# Shaping a nanobody against a DUF982 protein

How does a binder cover a greasy patch when charged groups lie beside it? That is the problem posed by this DUF982 domain-containing protein from Mesorhizobium sp. Root552, whose largely helical site sets phenylalanine, leucine and alanine near acidic side chains. The structures here are computed, and every change in binding is a prediction rather than a measurement.

Target sequence: MGVPFVAAEVIMKLFSTSIWVKDVEFGVRPLGSLEEAQLFLDEWPQDRRGPFYYLAAQAIGIAQREQIRPDEARDALVAFLENEGILAEATIVL

Starting nanobody, our first lead: QVQLQESGGGLVQAGGSLRLSCAASGNISSGSIMGWYRQAPGKEREFVAAITRVGLTQYADSVKGRFTISRDNAKNTVYLQMNSLKPEDTAVYYCASRRQQYWGQGTQVTVSS

This is the structural model for those sequences.
Amino acid sequence: MGVPFVAAEVIMKLFSTSIWVKDVEFGVRPLGSLEEAQLFLDEWPQDRRGPFYYLAAQAIGIAQREQIRPDEARDALVAFLENEGILAEATIVL
Amino acid sequence: QVQLQESGGGLVQAGGSLRLSCAASGNISSGSIMGWYRQAPGKEREFVAAITRVGLTQYADSVKGRFTISRDNAKNTVYLQMNSLKPEDTAVYYCASRRQQYWGQGTQVTVSS
């Protein structure tokens, strides 16, 4: 008897709306979940991790532990992206 | 449009305390991160503290353990309790909201030795 299967979307915690991030390779890219946000933050250069980075990382981590809602962590992530000048408008994808 | 008004600055002796307030008016969207920055004469503006709507905080290393940021969401007001003040804390303190383009006019804090 194996371990029960858990569908990927059950373990992903979604933002109510995606965050659009400016990207040198693709123009813009979406962050739609706590997992995508965590991966983005994990790859952020260590020498560019200021107070808003750590606020966002803290909020994402707490949200993944279900201590706050995903959208409450989304707010801190948006502030970090805005502080870094890479927050994009969704309507410019064309 | 957001308007921010700081208050509570003044002259205090080293080791003393002050409490700054920042009243926000206008349409502050959900998720607004509020914070404090300061600028001493001849220096660049520097980050002091930030707080999320749900109360998560971050501080500059130079103020950790001495300053406490808090907010009252019902009053749209953010506070900075400054304890164990040092002459190096002398600056104009600015309240800011998440888009950085919303700044208050600043309040002077002067700490005498």
């Amino acid at each position: 008897m194996g371990v029960p299967f858990v569908a990927a979307e059950v373990i992903m915690k979604l933002f109510s709306t995606s965050i659009w991030v400016k990207d040198v390779e693709f123009g813009v890219r979406p962050l739609g979940s706590l997992e995508e946000a965590q991966l983005f933050l994990d790859e952020w250069p260590q020498d560019r991790r200021g107070p808003f980075y750590y606020l966002a990382a803290q909020a994402i981590g707490i949200a993944q532990r279900e201590q706050i809602r995903p959208d409450e962590a989304r707010d801190a992530l948006v502030a970090f992206l805005e502080n870094e000048g890479i927050l994009a408008e969704a309507t410019i994808v064309l | 449009q957001v308007q921010l008004q700081e208050s509570g600055g003044g002259l205090v002796q080293a080791g003393g305390s002050l409490r700054l307030s920042c009243a926000a008016s206008g349409n502050i969207s959900s998720g607004s991160i509020m914070g404090w920055y300061r600028q001493a004469p001849g220096k660049e503006r520097e980050f002091v503290a930030a707080i999320t709507r749900v109360g998560l905080t971050q501080y500059a290393d130079s103020v950790k353990g001495r300053f406490t940021i808090s907010r009252d969401n019902a009053k749209n007001t953010v506070y900075l309790q400054m304890n164990s003040l040092k002459p190096e804390d002398t600056a104009v303190y600015y309240c800011a909201s998440r888009r950085q383009q919303y700044w208050g006019q600043g309040t002077q804090v002067t700490v005498s030795s």

Numbering runs sequentially along each chain, not by an antibody scheme. Substitutions are always in the binder.

## Across the three loops

Ser32 in CDR1 has no steady partner, and Arg98 in CDR3 grazes target Val78 and Glu82. Is binding better or worse with Ser32 to Lys and Arg98 to Pro?

Prediction: better, so this mutant becomes the current lead. Pro98 packs on target Ala79, Lys32 finds no steady contact, and binder Arg53 gains a salt bridge to target Glu72. Proline's nonpolar ring may suit the alanine, but neither substitution is tested alone.

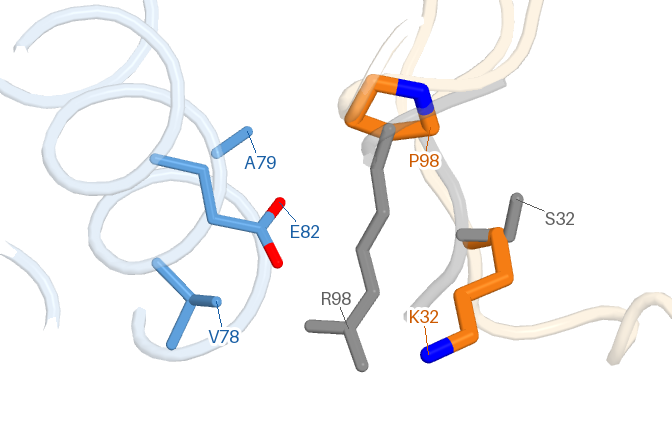
Ser32 to Lys and Arg98 to Pro, with old side chains gray, new ones orange, and target Val78, Ala79 and Glu82 blue. These views use one predicted model apiece and draw its polar contacts as dashes; only those that persist from model to model count as bonds in the text.

In CDR2, Leu56 touches target Gln58, Ala59 and Ile62, while the binder's own Gln58 touches target Pro51, Tyr54 and Leu55. What would you expect from Leu56 to Ile with Gln58 to Glu?

Prediction: stronger binding, and both carry forward. Ile56 keeps the same partners. Glu58 rests on Pro51 and Leu55 and hydrogen-bonds to target Gln58. Either that bond or isoleucine's shape could be helping.

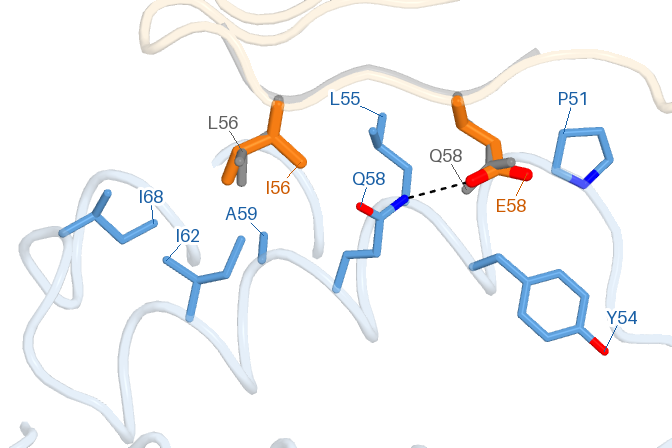
Leu56 to Ile and Gln58 to Glu near target Leu55, Gln58 and Ile62.

Gln100 in CDR3 has no steady contact in the current lead. What does Gln100 to Gly do to binding?

Prediction: little. Glycine finds no partner either, so presumably little is lost. Gln100 stays.

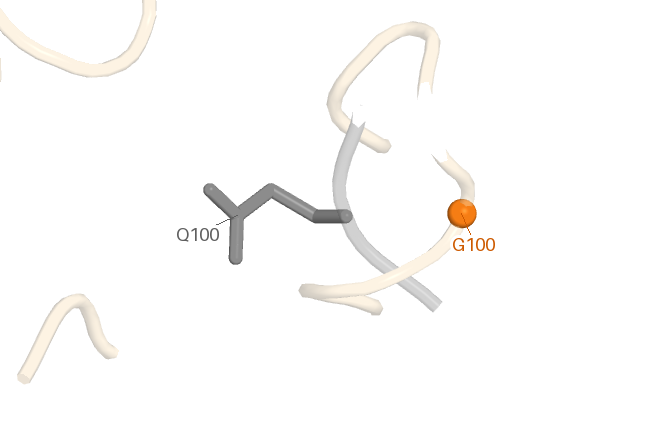
Gln100 to Gly, with no target residue close enough to draw.

Ile33 in CDR1 lies against target Asp75, Ala76 and Ala79; Arg99 in CDR3 forms a salt bridge with target Glu82. Do Ile33 to Lys and Arg99 to Trp help or hurt?

Prediction: they hurt badly, and the mutant has no reliable docked position. Pressing a charge against alanines is probably costly, as may be replacing an ion pair with a bulky ring.

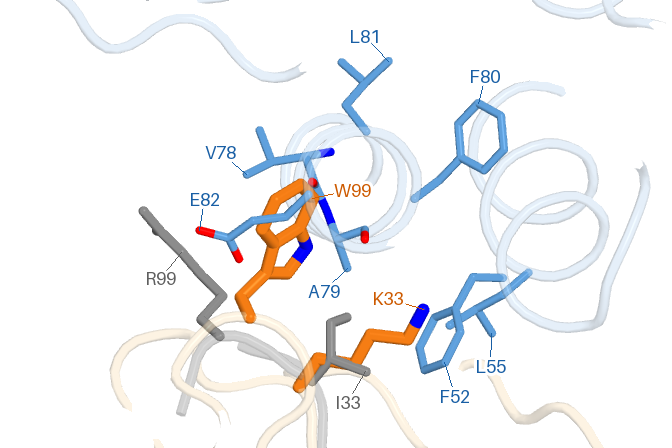
Ile33 to Lys and Arg99 to Trp, laid onto the earlier pose near target Ala79 and Glu82.

In CDR2, Ala50 touches target Phe52, and Arg53 sits near the like-charged target Arg69. What should follow from Ala50 to Asp with Arg53 to Glu?

Prediction: much weaker binding, with no convincing complex. Glu53 might relieve the repulsion, but it also brings acid toward target Glu72 and Asp75, while Asp50 would bury a carboxylate against an aromatic ring.

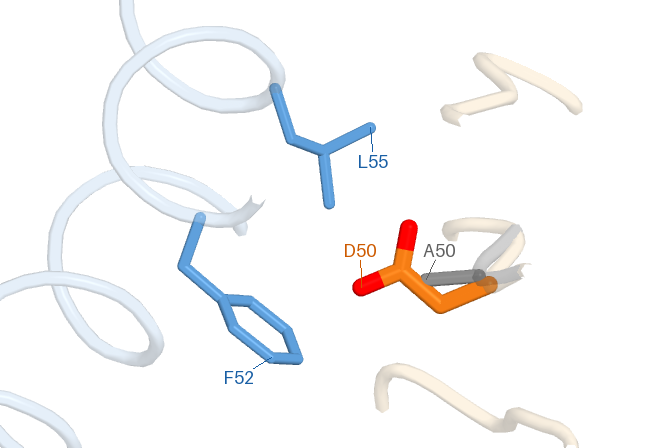
Ala50 to Asp, laid onto the earlier pose beside target Phe52 and Leu55.

Pro98 now contacts target Phe52 and Ala79, and Ile33 still covers Asp75, Ala76 and Ala79. Which word describes binding after Ile33 to Leu and Pro98 to Thr?

Prediction: decline. Thr98 keeps both partners, but Leu33 shifts to target Leu55 and Ala76, and binder Lys32 loses the packing and salt bridge it has in the lead with Asp75. Moving the side chain's branch point may spoil the fit, though Thr98 could contribute.

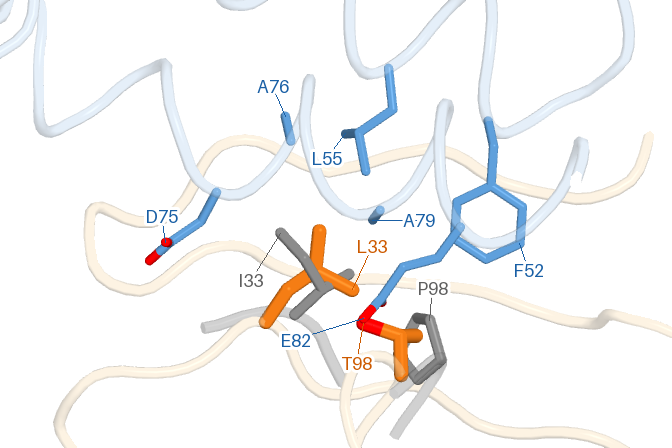
Ile33 to Leu and Pro98 to Thr near target Leu55, Ala76 and Ala79.

## CDR2 and its neighbours

The backbone of Thr57 hydrogen-bonds to target Gln58. So does binder Glu58, which also lies on target Pro51 and Leu55. Is the binder better or worse off with Thr57 to Arg and Glu58 to Leu?

Prediction: far worse, and its placement becomes uncertain. Leucine cannot make a side-chain hydrogen bond, and arginine may disturb the neighbouring backbone.

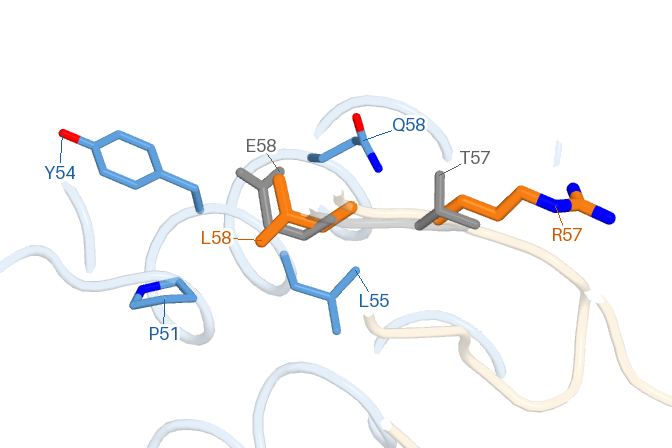
Thr57 to Arg and Glu58 to Leu near target Pro51, Leu55 and Gln58.

With those same starting contacts, what would you expect from Glu58 to Arg alone?

Prediction: weaker binding. Arg58 packs on target Pro51, Tyr54 and Leu55 but misses the hydrogen bond to Gln58. Its long stem apparently supplies packing while its tip suits the site less well.

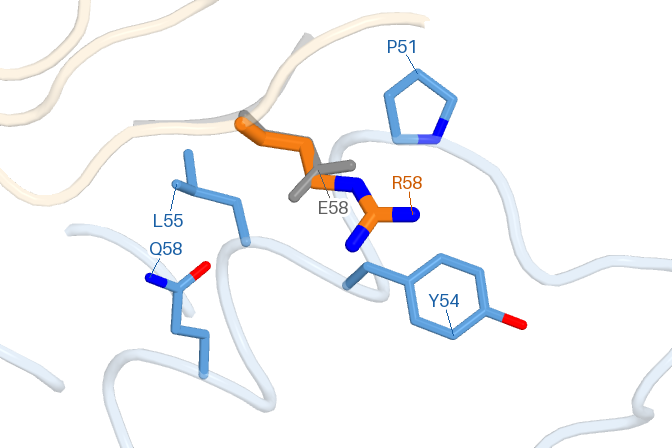
Glu58 to Arg beside target Pro51, Tyr54, Leu55 and Gln58.

Now keep the charge and remove one carbon. How would you sum up Glu58 to Asp?

Prediction: a steep decline. Asp58 touches only target Leu55, losing Pro51 and the hydrogen bond, and a new backbone bond from binder Arg99 to target Glu82 does not compensate. Reach seems essential here.

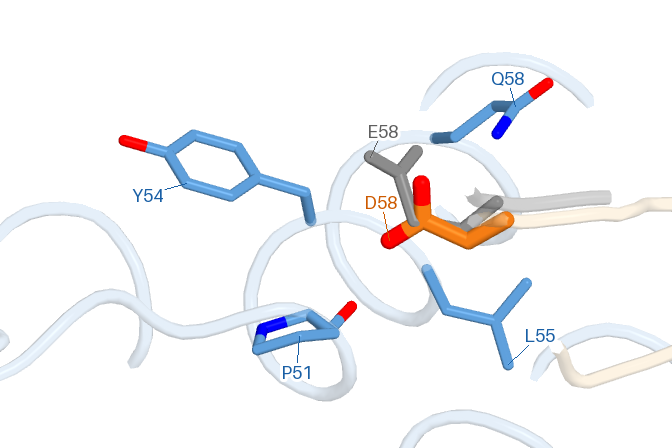
Glu58 to Asp beside target Pro51, Leu55 and Gln58.

Thr52 rests on target Leu55, and Ile56 on target Gln58, Ala59 and Ile62. Does binding improve or suffer with Thr52 to Met and Ile56 to Met?

Prediction: it suffers greatly. Met56 keeps those partners and Met52 adds target Ala59 and Ala76, yet Thr57 loses its backbone bond. The longer chains may push the loop out of place, so more contact need not mean a better fit.

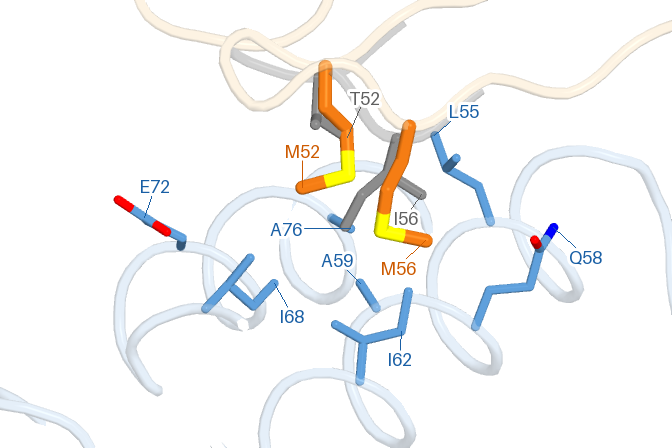
Thr52 to Met and Ile56 to Met near target Leu55, Ala59, Ile62 and Ala76.

Ile33 covers target Asp75, Ala76 and Ala79, and Ala50 meets target Phe52. What might Ile33 to Ser with Ala50 to Gly do?

Prediction: weaken binding. Ser33 moves to Phe52, and Gly50 only brushes target Leu55. Binder Phe47 loses Phe52, Lys32 trades Asp75 for Glu82, and binder Tyr37 and Glu58 pick up target Pro51 and Tyr54 respectively. Removing nonpolar bulk seems to let the interface slip.

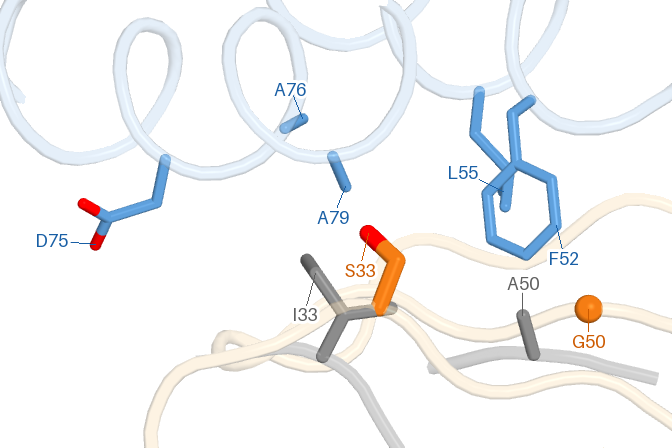
Ile33 to Ser and Ala50 to Gly near target Phe52, Asp75 and Ala79.

Starting again from Ile33 on those three partners, what verdict fits Ile33 to Val?

Prediction: improvement, giving a new lead. Val33 holds target Asp75 and Ala79, and binder Glu58 gains target Tyr54, although the Lys32 salt bridge disappears. Valine keeps isoleucine's branch near the backbone with one carbon fewer, which may seat it more comfortably against the helix.

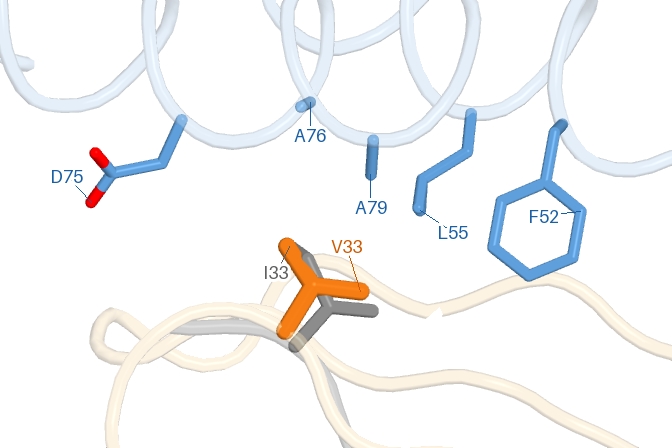
Ile33 to Val beside target Asp75, Ala76 and Ala79.

Thr52 still lies against target Leu55. Is Thr52 to Pro better or worse than the current lead?

Prediction: far worse, with no dependable binding pose. Proline removes a hydroxyl and a backbone NH and restricts the chain, so it probably distorts CDR2.

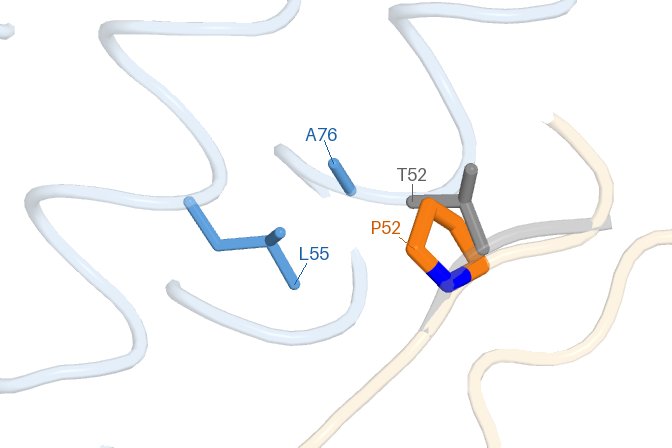
Thr52 to Pro near target Leu55 and Ala76.

Lys32 touches target Asp75, while Glu58 packs on target Pro51, Tyr54 and Leu55. What would you expect from Lys32 to Arg with Glu58 to Gln?

Prediction: roughly unchanged binding, so the lead stays. Arg32 has no steady partner and Thr57 loses its backbone bond, while Val33 gains target Leu55. Binder Gln58 keeps Tyr54 and Leu55 and hydrogen-bonds to target Gln58, suggesting that length and polarity matter more there than charge.

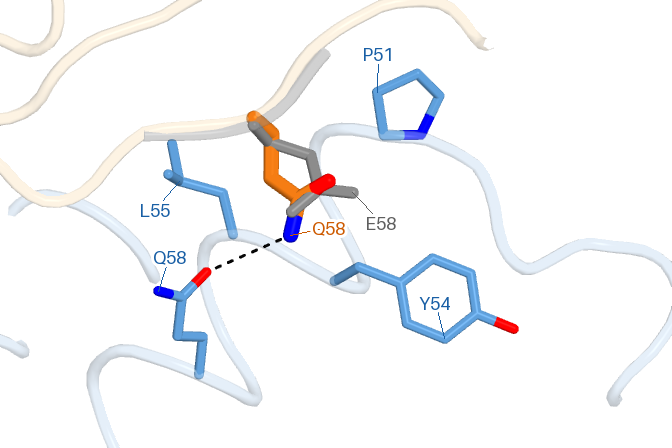
Glu58 to Gln beside target Tyr54, Leu55 and Gln58.

## The nonpolar patch and its rim

Ile56 spans target Gln58, Ala59 and Ile62, and Arg99 leans on target Glu82. How would you describe binding after Ile56 to Glu and Arg99 to Ser?

Prediction: a sharp decline. Ser99 still meets Glu82, but Glu56 retains only Ile62 and the Thr57 backbone bond goes. A carboxylate on this largely nonpolar surface is the likelier cause.

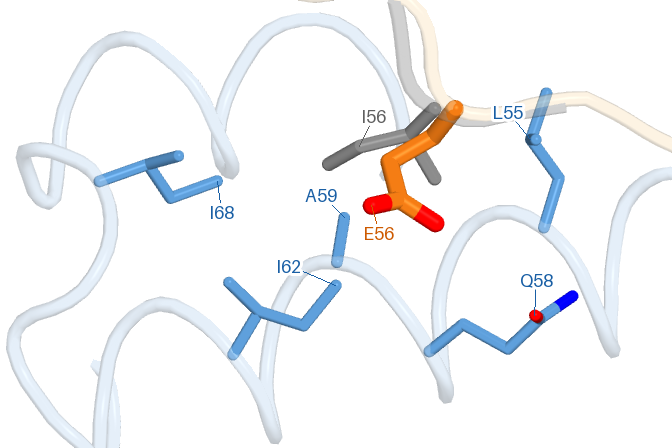
Ile56 to Glu near target Gln58, Ala59 and Ile62.

Arg53 now forms a salt bridge with target Asp75, and Pro98 lightly touches target Phe52, Ala79 and Glu82. Do Arg53 to Thr and Pro98 to Lys strengthen or weaken binding?

Prediction: they weaken it. Thr53 scarcely reaches Asp75, and Lys98 packs on Phe52. Losing the ion pair or proline's rigidity could be responsible.

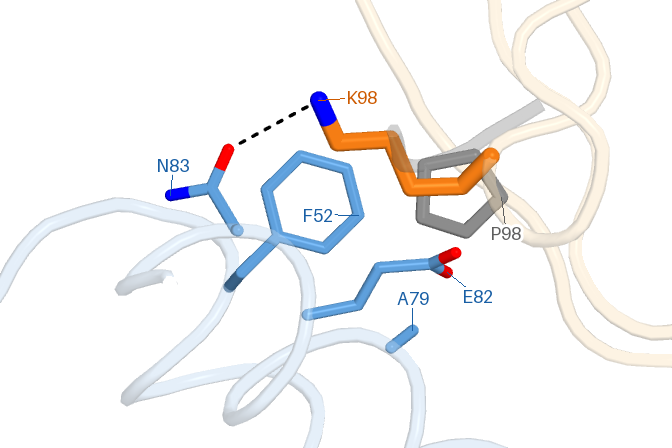
Pro98 to Lys near target Phe52, Ala79 and Glu82.

With Arg53 paired to target Asp75 and Arg99 against target Glu82, what should Arg53 to Lys plus Arg99 to Asn do?

Prediction: leave binding about equal, so neither is adopted. Asn99 keeps Glu82, while Lys53 has no steady contact. The salt bridge therefore looks dispensable, and is a doubtful explanation for the previous decline.

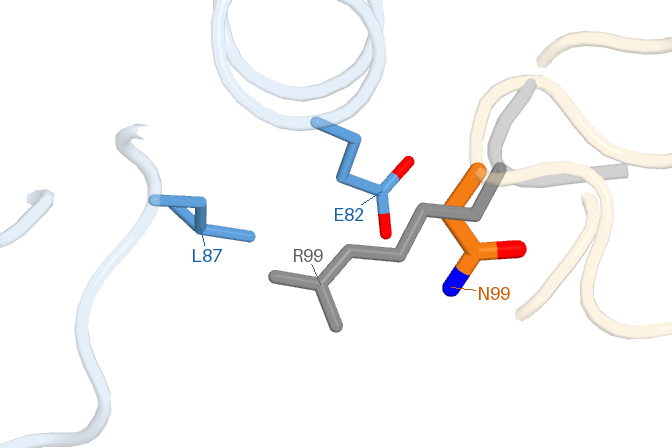
Arg99 to Asn near target Glu82 and Leu87.

Ala50 sits against target Phe52, and Ile56 against target Gln58, Ala59 and Ile62. What is your word for Ala50 to Met with Ile56 to Tyr?

Prediction: collapse. Modelled binding is far weaker, and no trustworthy pose emerges. Both side chains grow at positions already touching the target, so crowding is plausible.

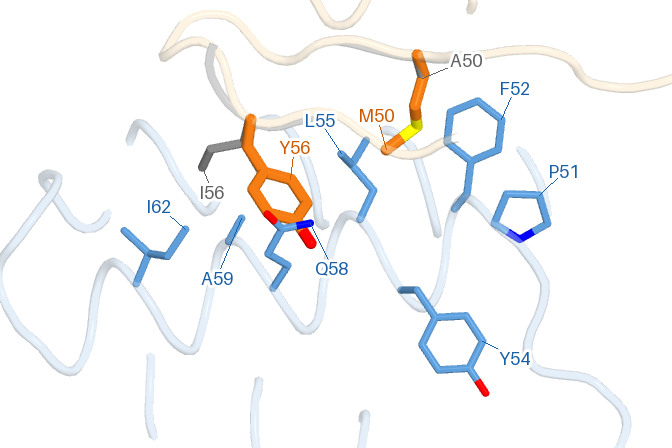
Ala50 to Met and Ile56 to Tyr, laid onto the earlier pose near target Phe52, Ala59 and Ile62.

Gly31 in CDR1 has no steady partner. Does Gly31 to Val leave binding better or worse?

Prediction: neither, and glycine stays. Val31 also finds no partner. Binder Val33 loses target Asp75 and Glu58 loses target Tyr54, with no evident cost.

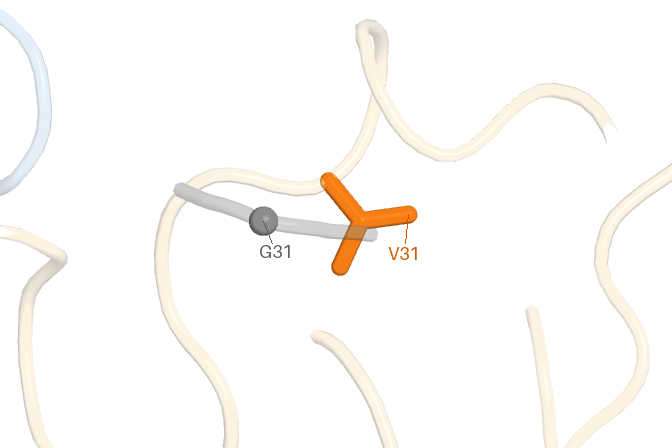
Gly31 to Val, with the old binder laid onto the new pose and no target residue close enough to draw.

## What the target wants

The best design carries Ser32 to Lys, Ile33 to Val, Leu56 to Ile, Gln58 to Glu and Arg98 to Pro. It is predicted to bind far better than the starting nanobody, through a confidently modelled interface.

Final sequence: QVQLQESGGGLVQAGGSLRLSCAASGNISSGKVMGWYRQAPGKEREFVAAITRVGITEYADSVKGRFTISRDNAKNTVYLQMNSLKPEDTAVYYCASPRQQYWGQGTQVTVSS

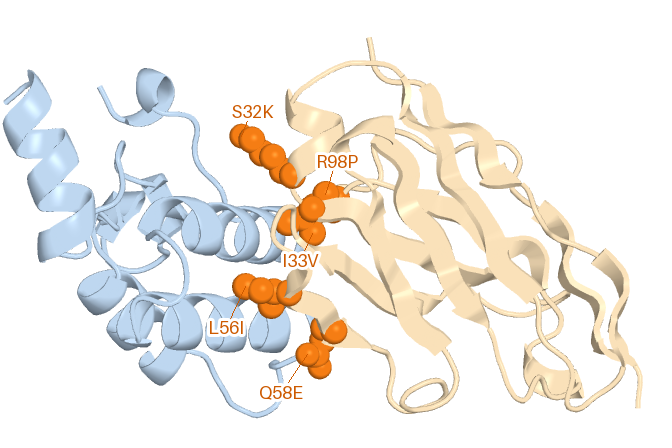
The final complex, with the target pale blue, the binder pale orange and changed side chains as orange spheres.

The predictions favor a close fit built largely on CDR2. Framework Phe47 and a small Ala50 cover target Phe52, Thr52 meets target Leu55, and a branched, nonpolar Ile56 lies on target Ala59 and Ile62. Beside the Thr57 backbone bond, binder position 58 does best with the polar reach of glutamate or glutamine. In CDR1, compact Val33 suits target Ala79.

At the acidic rim, binder Val54 meets Glu72, Lys32 and Arg53 meet Asp75, and Arg99 meets Glu82, though no single salt bridge appears indispensable. Pro98 is worth keeping, while positions 31 and 100 seem tolerant.

The predictions argue against proline at 52 and aspartate or arginine at 58. On the less certain evidence of paired substitutions, they also discourage charge at 33, 50 or 56 and extra bulk at 50, 52 or 56.